Designing a small binder for a UPF0102 protein

A phenylalanine on a short strand, just past a helix studded with charged side chains, marks one face of UPF0102 protein A3G59_01010 from Candidatus Taylorbacteria. This protein is the target, though the sequence may cover only one domain. All structures and binding effects here come from a prediction model, not from laboratory experiments.

Target: MIRRHQIGVLGEDLACKFLRSKGYFVIDRNYARRPFGELDIICTKNGVLNFFEVKSVSCEISGEETKVRDRHRPEDNIHKYKIERLKKTATCYLSDKKIDPNKNWLFGVVTVRIDPDKKTARVKLFENIVL

Starting binder, 94 residues: NKIIKKLLKKFKKILKKKTKKKGEKKLEKIMKTYFENIIDTFGLKKNLSEKEKIKIIEKNMKNFVDDMGDLEYGGDSDDPNDPKIKLTKKQLNQ

Predicted complex (target, then binder):
């Protein structure tokens, strides 16, 4: 069984490769600003700044039922508290990088389902999630 | 810039060699978009020399074409929104 830390690292690497295949240019990763939160992947496409959260799971133990349970819409799981922390973290990122504080940015999620036994992964991209 | 345009032509040839089984026109369009997105980031950093810009482009374009060669649609799915990606032993053992 692959370890949880290895799943997270591999999942993030696969998410970056997948985003590049969709034309995103990854400019930064794993930005963290305590006490607010983290930005997993920071990228640009068509002049627009995008932040992506990566959700990685191993499908080795999941089976058919686990896949069904994990297929809930990402936006249904975003609560007001998490949104406020994300916005604060994004504001800190813009300030730290000396980017216009009024620059628009978009948010999305990348899900990565890793099957170590079959040596495959499934990557799904959920762009432009309304916050 | 003539040197920067030569870089795009160079990596277009490399992409073609690495992705024989994929839709080349679609991947070339994505690569051009990726190339332009790299250039757009130069406005975020002050005082990049032309040599520094070329290094950034070369590094990131190499990574892009390598990634496209590594991202094969294996397994049973033809769905472009839900592709299966084959993993190497190195990726699983890290």
């Amino acid at each position: 069984m692959i370890r949880r830390h290895q799943i997270g690292v591999l999942g993030e690497d696969l998410a970056c490769k997948f985003l590049r295949s969709k034309g995103y240019f990854v400019i930064d990763r794993n930005y963290a600003r305590r006490p607010f939160g983290e930005l997993d992947i920071i990228c640009t496409k068509n002049g627009v700044l995008n932040f992506f959260e990566v959700k990685s799971v191993s499908c080795e133990i999941s089976g058919e039922e686990t896949k069904v349970r994990d297929r809930h819409r990402p936006e249904d799981n975003i609560h007001k508290y998490k949104i406020e922390r994300l916005k604060k973290t994004a504001t800190c990122y813009l300030s730290d990088k000396k980017i216009d504080p009024n620059k628009n940015w978009l948010f999305g999620v990348v899900t990565v389902r890793i099957d170590p036994d079959k040596k495959t992964a499934r990557v799904k991209l959920f762009e432009n999630i309304v916050l | 810039n003539k040197i920067i345009k030569k870089l795009l032509k160079k990596f277009k040839k490399i992409l073609k060699k690495k992705t024989k089984k994929k839709g080349e026109k679609k991947l070339e369009k994505i690569m051009k978009t990726y190339f332009e997105n790299i250039i757009d980031t130069f406005g975020l950093k002050k005082n990049l020399s032309e040599k520094e810009k070329i290094k950034i482009i070369e590094k990131n374009m190499k990574n892009f074409v390598d990634d496209m060669g590594d991202l094969e649609y294996g397994g049973d799915s033809d769905d472009p929104n839900d592709p299966k990606i084959k993993l190497t032993k190195k990726q699983l053992n890290q």

Each variant changes the best binder so far, called the incumbent. The model finds no reliable way to dock the starting binder, so its residues have no known partners.

Variant 1 makes L71I in a binder loop. Is predicted binding preserved?

Result: Yes, essentially preserved. Docking stays unresolved with either of these similar side chains, and the incumbent stands.

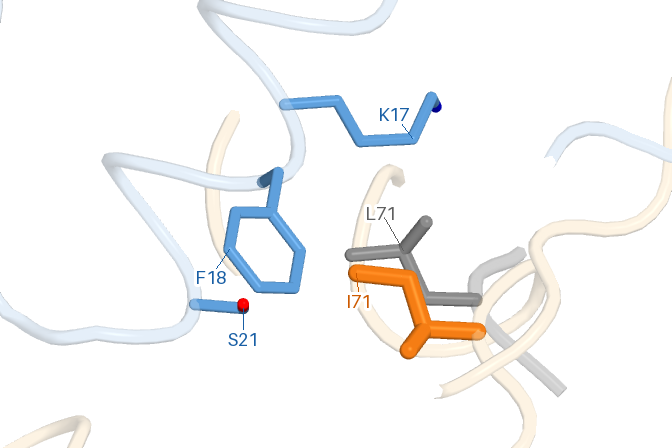
L71I near target K17, F18 and S21, with the old side chain gray, the new one orange and target residues blue. The close-ups each come from a single predicted structure, whose polar contacts are dashed; the discussion ignores those that don't recur across predictions.

Variant 2 combines N37L in the binder's second helix with D67Y in its third. Does this make a weaker predicted binder?

Result: Yes, weaker, and it is dropped. With docking still uncertain, no contact explains the loss.

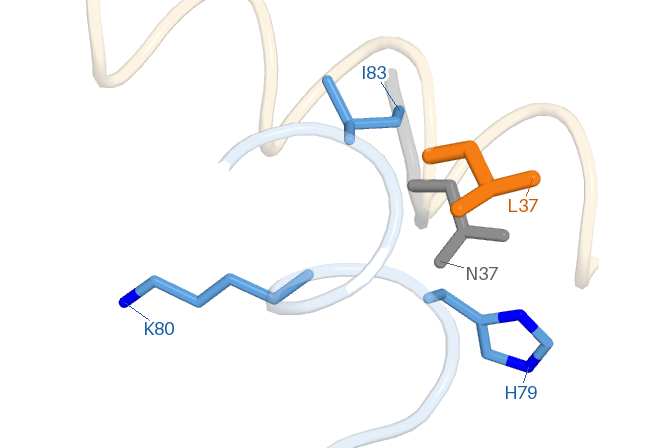
N37L near target H79, K80 and I83, with the old binder laid onto the new pose.

Variant 3 makes I38Y and D67E in those same helices. Is predicted binding worse or better?

Result: Worse, so neither is kept. The binder again lacks a reliable placement, and the cause is unknown.

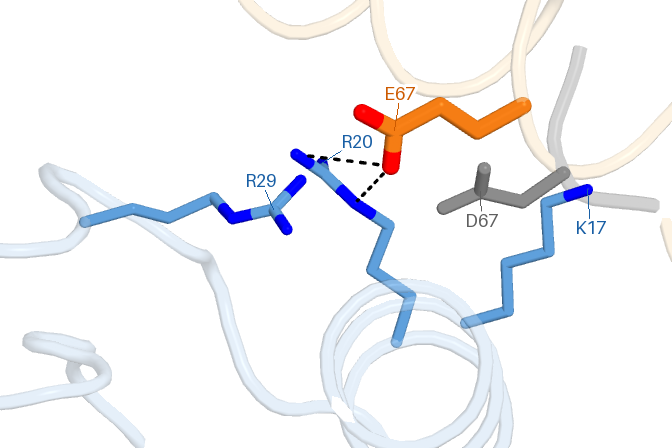
D67E near target K17, R20 and R29, with the old binder laid onto the new pose.

Variant 4 replaces a loop proline through P80I. Does predicted binding rise?

Result: No, it stays flat. No clear interface emerges, and the starting binder remains the incumbent.

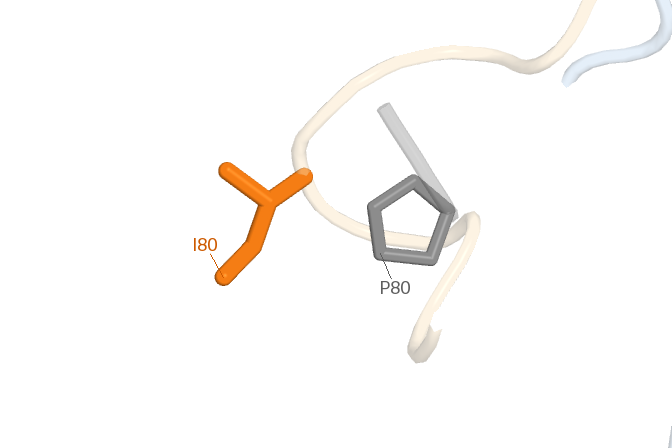
P80I, with the old binder laid onto the new pose and no target residue close enough to draw.

Variant 5 makes P83V and I85V in the binder's strand and Q91L in its fourth helix. Would it be expected to outcompete the incumbent?

Result: Yes, plausibly, and all three changes carry forward. The binder now docks clearly. V83 rests on target F18 and forms a backbone hydrogen bond with target V123, while V85 both touches and pairs backbones with target A121. L91 lies against target K17. Valine suits strands and has the backbone NH that proline lacks, which may allow the pairing, but no change is tested alone.

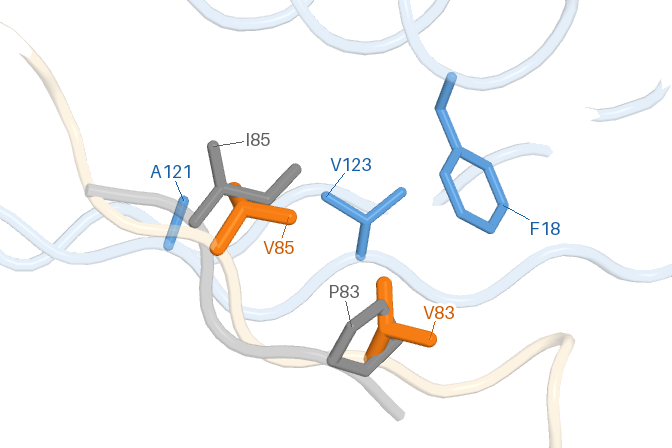
I85V and P83V with target F18, A121 and V123.

Variant 6 makes N37S. The binder's N37 hydrogen-bonds to the backbone of target G23 and N46 and touches target K45. Is predicted binding preserved?

Result: Preserved and improved, making this the incumbent. S37 sits against target T44, and binder T33 now reaches target K45. A smaller polar side chain may let the helix settle more comfortably.

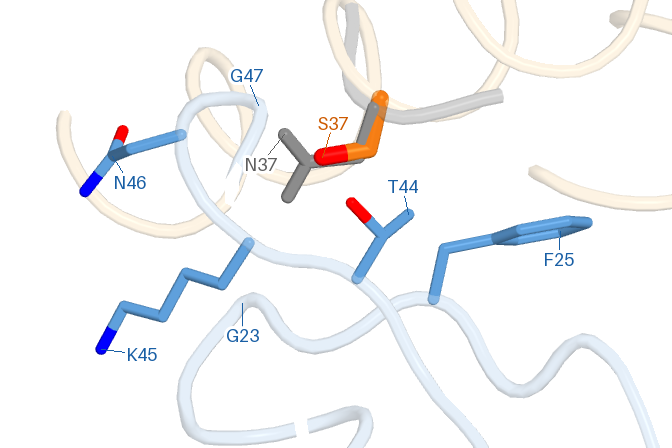
N37S with target G23, F25, T44, K45, N46 and G47.

Variant 7 makes two loop changes, L71H and L87N. Binder L71 touches target K17. Binder L87 nestles among target L14, K119, T120 and A121 and pairs backbones with K119. Is the variant a weaker predicted binder?

Result: Yes, far weaker, and it is discarded. The model can no longer place it reliably. Losing hydrophobic packing is a likely cause, though either change could be responsible.

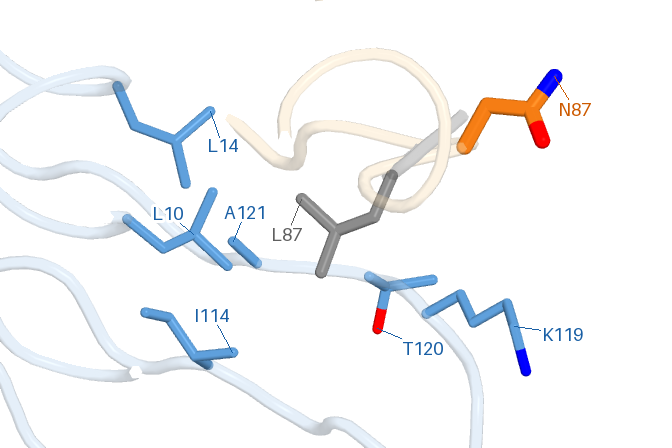
L87N with target L10, L14, I114, K119, T120 and A121.

Variant 8 makes F42N in the second helix, where binder F42 leans on target F25. Is predicted binding worse or better?

Result: Neither; it is about unchanged, and the incumbent stays. N42 has no lasting partner, and binder L92 leaves target K119. The ring at position 42 appears dispensable.

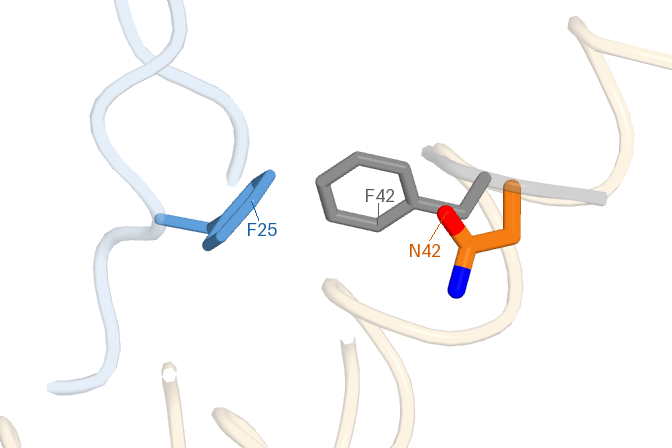
F42N with target F25.

Variant 9 makes L87K alone, replacing the leucine that sits among target L14, K119, T120 and A121. Does predicted binding rise?

Result: No, it falls sharply, and L87 stays. K87 only grazes target K118 and K119, and the backbone bond disappears. Binder I30, L91 and L92 lose contacts too, and a new salt bridge from binder K90 to target D13 does not compensate. Together with variant 7, this suggests that position 87 needs a hydrophobic side chain. A positive charge beside target lysines may add to the cost.

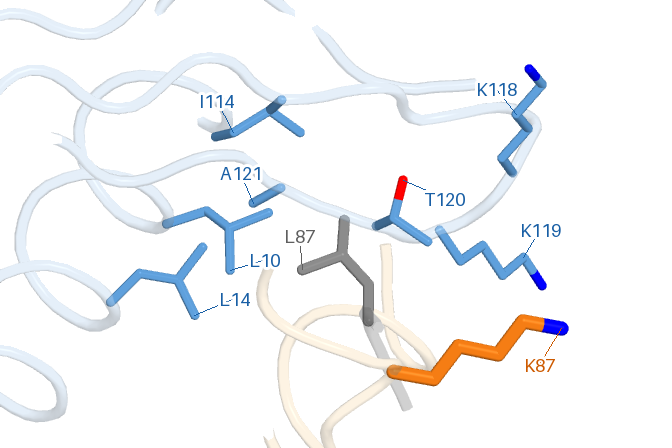
L87K with target L10, L14, I114, K118, K119, T120 and A121.

Variant 10 makes K84L and V85I in the strand. Binder K84 touches target T120, and V85 pairs backbones with target A121. Would it be expected to outcompete the incumbent?

Result: No, plausibly it would lose by a wide margin, so it is dropped. Docking becomes uncertain again. Isoleucine also occupies position 85 in the early, undocked designs and may crowd the pairing, but K84L could equally be the cause.

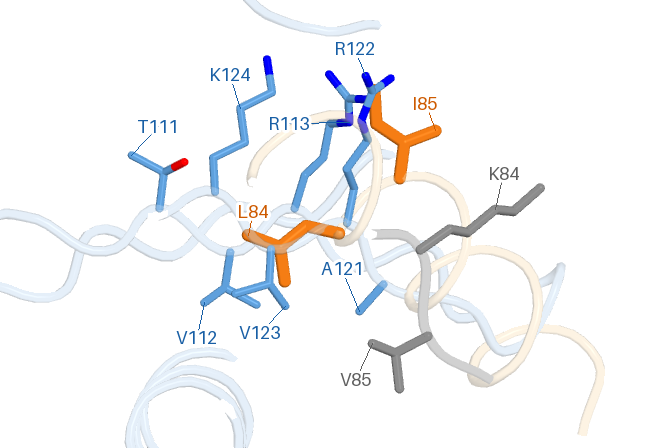
K84L and V85I near target R113, A121, R122 and V123, with the variant laid onto the earlier design's pose.

Variant 11 combines Y34N, F42L and L92K. Binder Y34 spreads across target R20, G23, Y24 and F25, while F42 touches target F25 and L92 has target K119 as its partner. Is predicted binding preserved?

Result: No, it is greatly reduced, and none of the changes is kept. N34 retains G23 and F25 and hydrogen-bonds to the Y24 backbone, but loses R20. L42 has no stable partner, and K92 brings a like charge near K119. Binder I30, T33 and T41 lose contacts, although S37 gains target N46 and L44 gains target K103. Since position 42 tolerates asparagine, the missing tyrosine ring and the charge repulsion are the likelier causes.

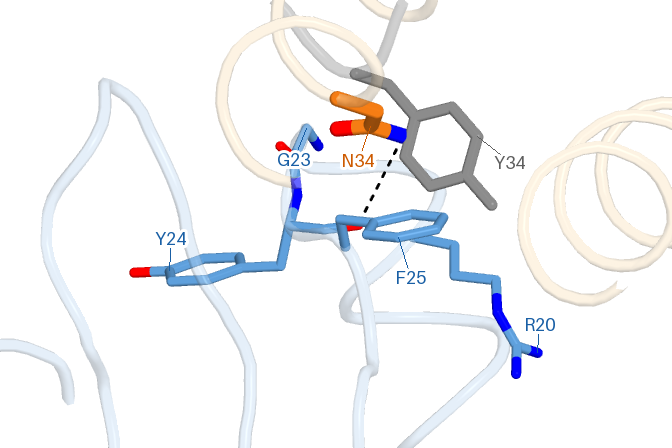
Y34N with target R20, G23, Y24 and F25.

Variant 12 makes I30G in the second helix, where binder I30 presses on target K22. Does this make a weaker predicted binder?

Result: No, a stronger one, which becomes the incumbent. G30 merely brushes target R20, S21 and G23, so its contacts do not explain the gain. Removing bulk may ease the helix's approach, even though glycine usually destabilizes helices.

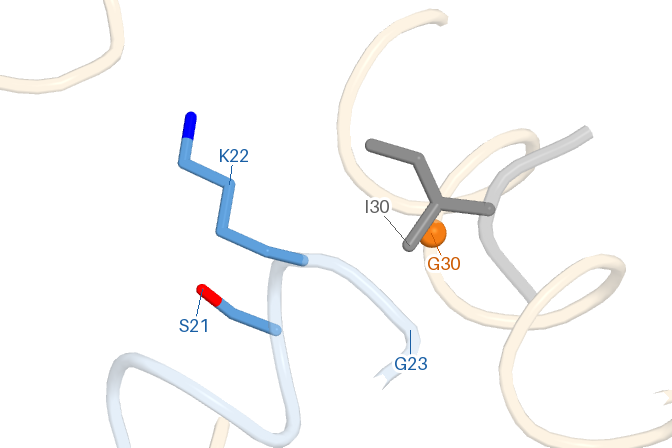
I30G with target S21, K22 and G23.

Variant 13 makes S37A. In the current incumbent, S37 hydrogen-bonds to the backbone of target G23. Is predicted binding worse or better?

Result: Much worse, so serine stays. A37 touches target F25 but has no hydroxyl to make the bond. Given that serine also beats asparagine, this position seems to favor a side chain that is both small and able to hydrogen-bond.

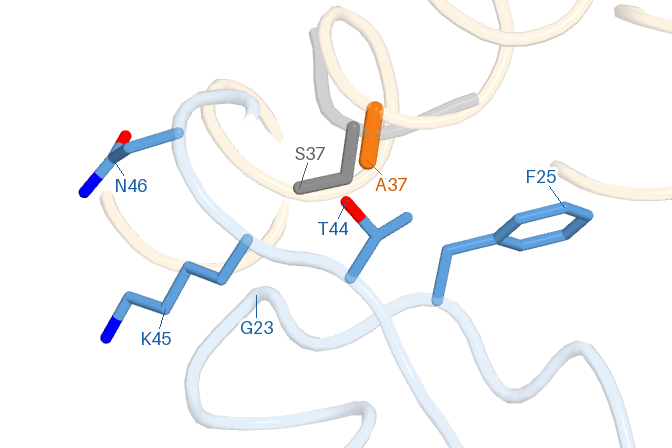
S37A with target G23, F25, T44, K45 and N46.

Variant 14 makes D67F in the third helix. Binder D67 lies against target K17 and forms salt bridges with it and target R20. Does predicted binding rise?

Result: No, it falls steeply, and D67 is retained. F67 still touches K17 but cannot form salt bridges. Binder D70 and L71 also lose K17, and V85 loses its packing on target A121. This basic patch probably needs an acid. Charge may not be the only requirement, since D67E is part of an earlier losing pair.

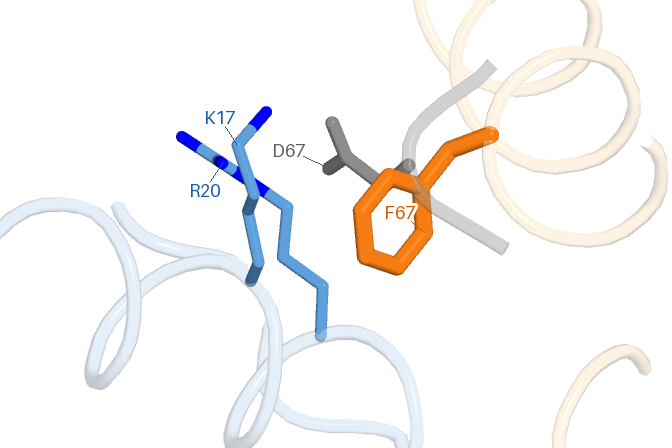
D67F with target K17 and R20.

Variant 15 makes F42I and D82E. Binder F42 by now has no consistent partner, while D82, in the strand, forms a salt bridge with target R122 and touches target K124. Would the variant be expected to outcompete the incumbent?

Result: Yes, plausibly, and both changes are kept. I42 stays clear of the target, and E82 keeps the same partners. Binder T41 gains a hydrogen bond to target T44, V83 now packs against target V123, and L87 reaches target L10. Meanwhile, binder D40 and N81 lose hydrogen bonds to target G47 and E127, and V85 loses packing on A121. Glutamate's longer reach may help the strand settle, but the two changes cannot be separated.

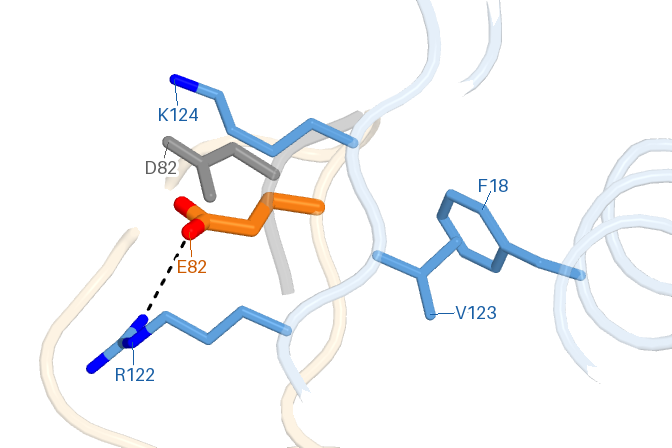
D82E with target F18, R122, V123 and K124.

Variant 16 makes F64M and V83F. Binder F64, in the third helix, covers target R20 and S21. Binder V83 fits against target F18 and V123 and pairs backbones with the latter. Is predicted binding preserved?

Result: No, it is much reduced, and the incumbent stands. M64 keeps only R20. F83 retains F18 and the backbone bond but loses its packing on V123, and binder K84 leaves target T120. The ring may be too bulky at 83, or methionine may cover too little at 64.

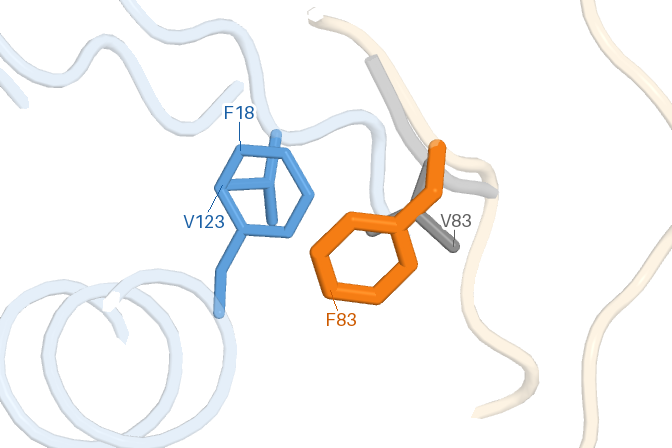
V83F with target F18 and V123.

The best design is variant 15, carrying I30G, N37S, F42I, D82E, P83V, I85V and Q91L. It has a well-defined modelled interface and is predicted to bind far better than the start.

Final binder: NKIIKKLLKKFKKILKKKTKKKGEKKLEKGMKTYFESIIDTIGLKKNLSEKEKIKIIEKNMKNFVDDMGDLEYGGDSDDPNEVKVKLTKKLLNQ

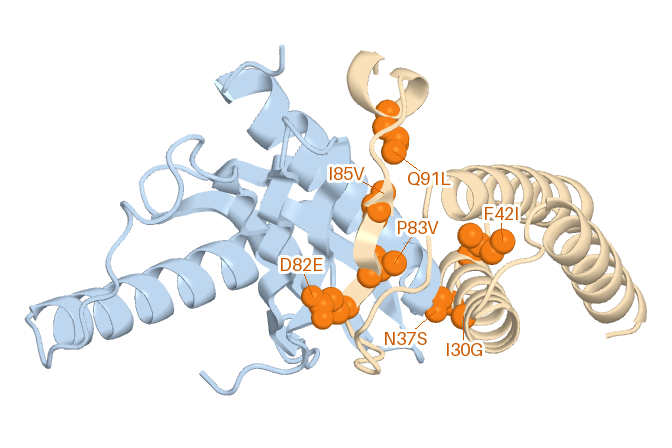
The final complex, with the target pale blue, the binder pale orange and side chains that differ from the start as orange spheres.

For this target, the predictions favor a binder strand that pairs backbones along target K119, A121, V123 and L125. The best version has valines at binder positions 83 and 85, glutamate at 82 facing target R122, and leucine at 87 against target L10 and A121. They also favor aspartate at binder 67, which meets target K17 and R20 with binder D70 helping at K17. Near target G23, they favor serine at binder 37 and minimal bulk at 30, while 42 is tolerant. Binder Y34 over target G23 to F25 and F64 on target R20 and S21 look worth keeping, though neither is tested alone.

The clearest predicted penalties come from putting lysine at binder 87, removing the hydroxyl at 37 and replacing the acid at 67 with a ring. With less certainty, the predictions also argue against proline or a large ring at 83, extra bulk at 85 and a positive charge at 92.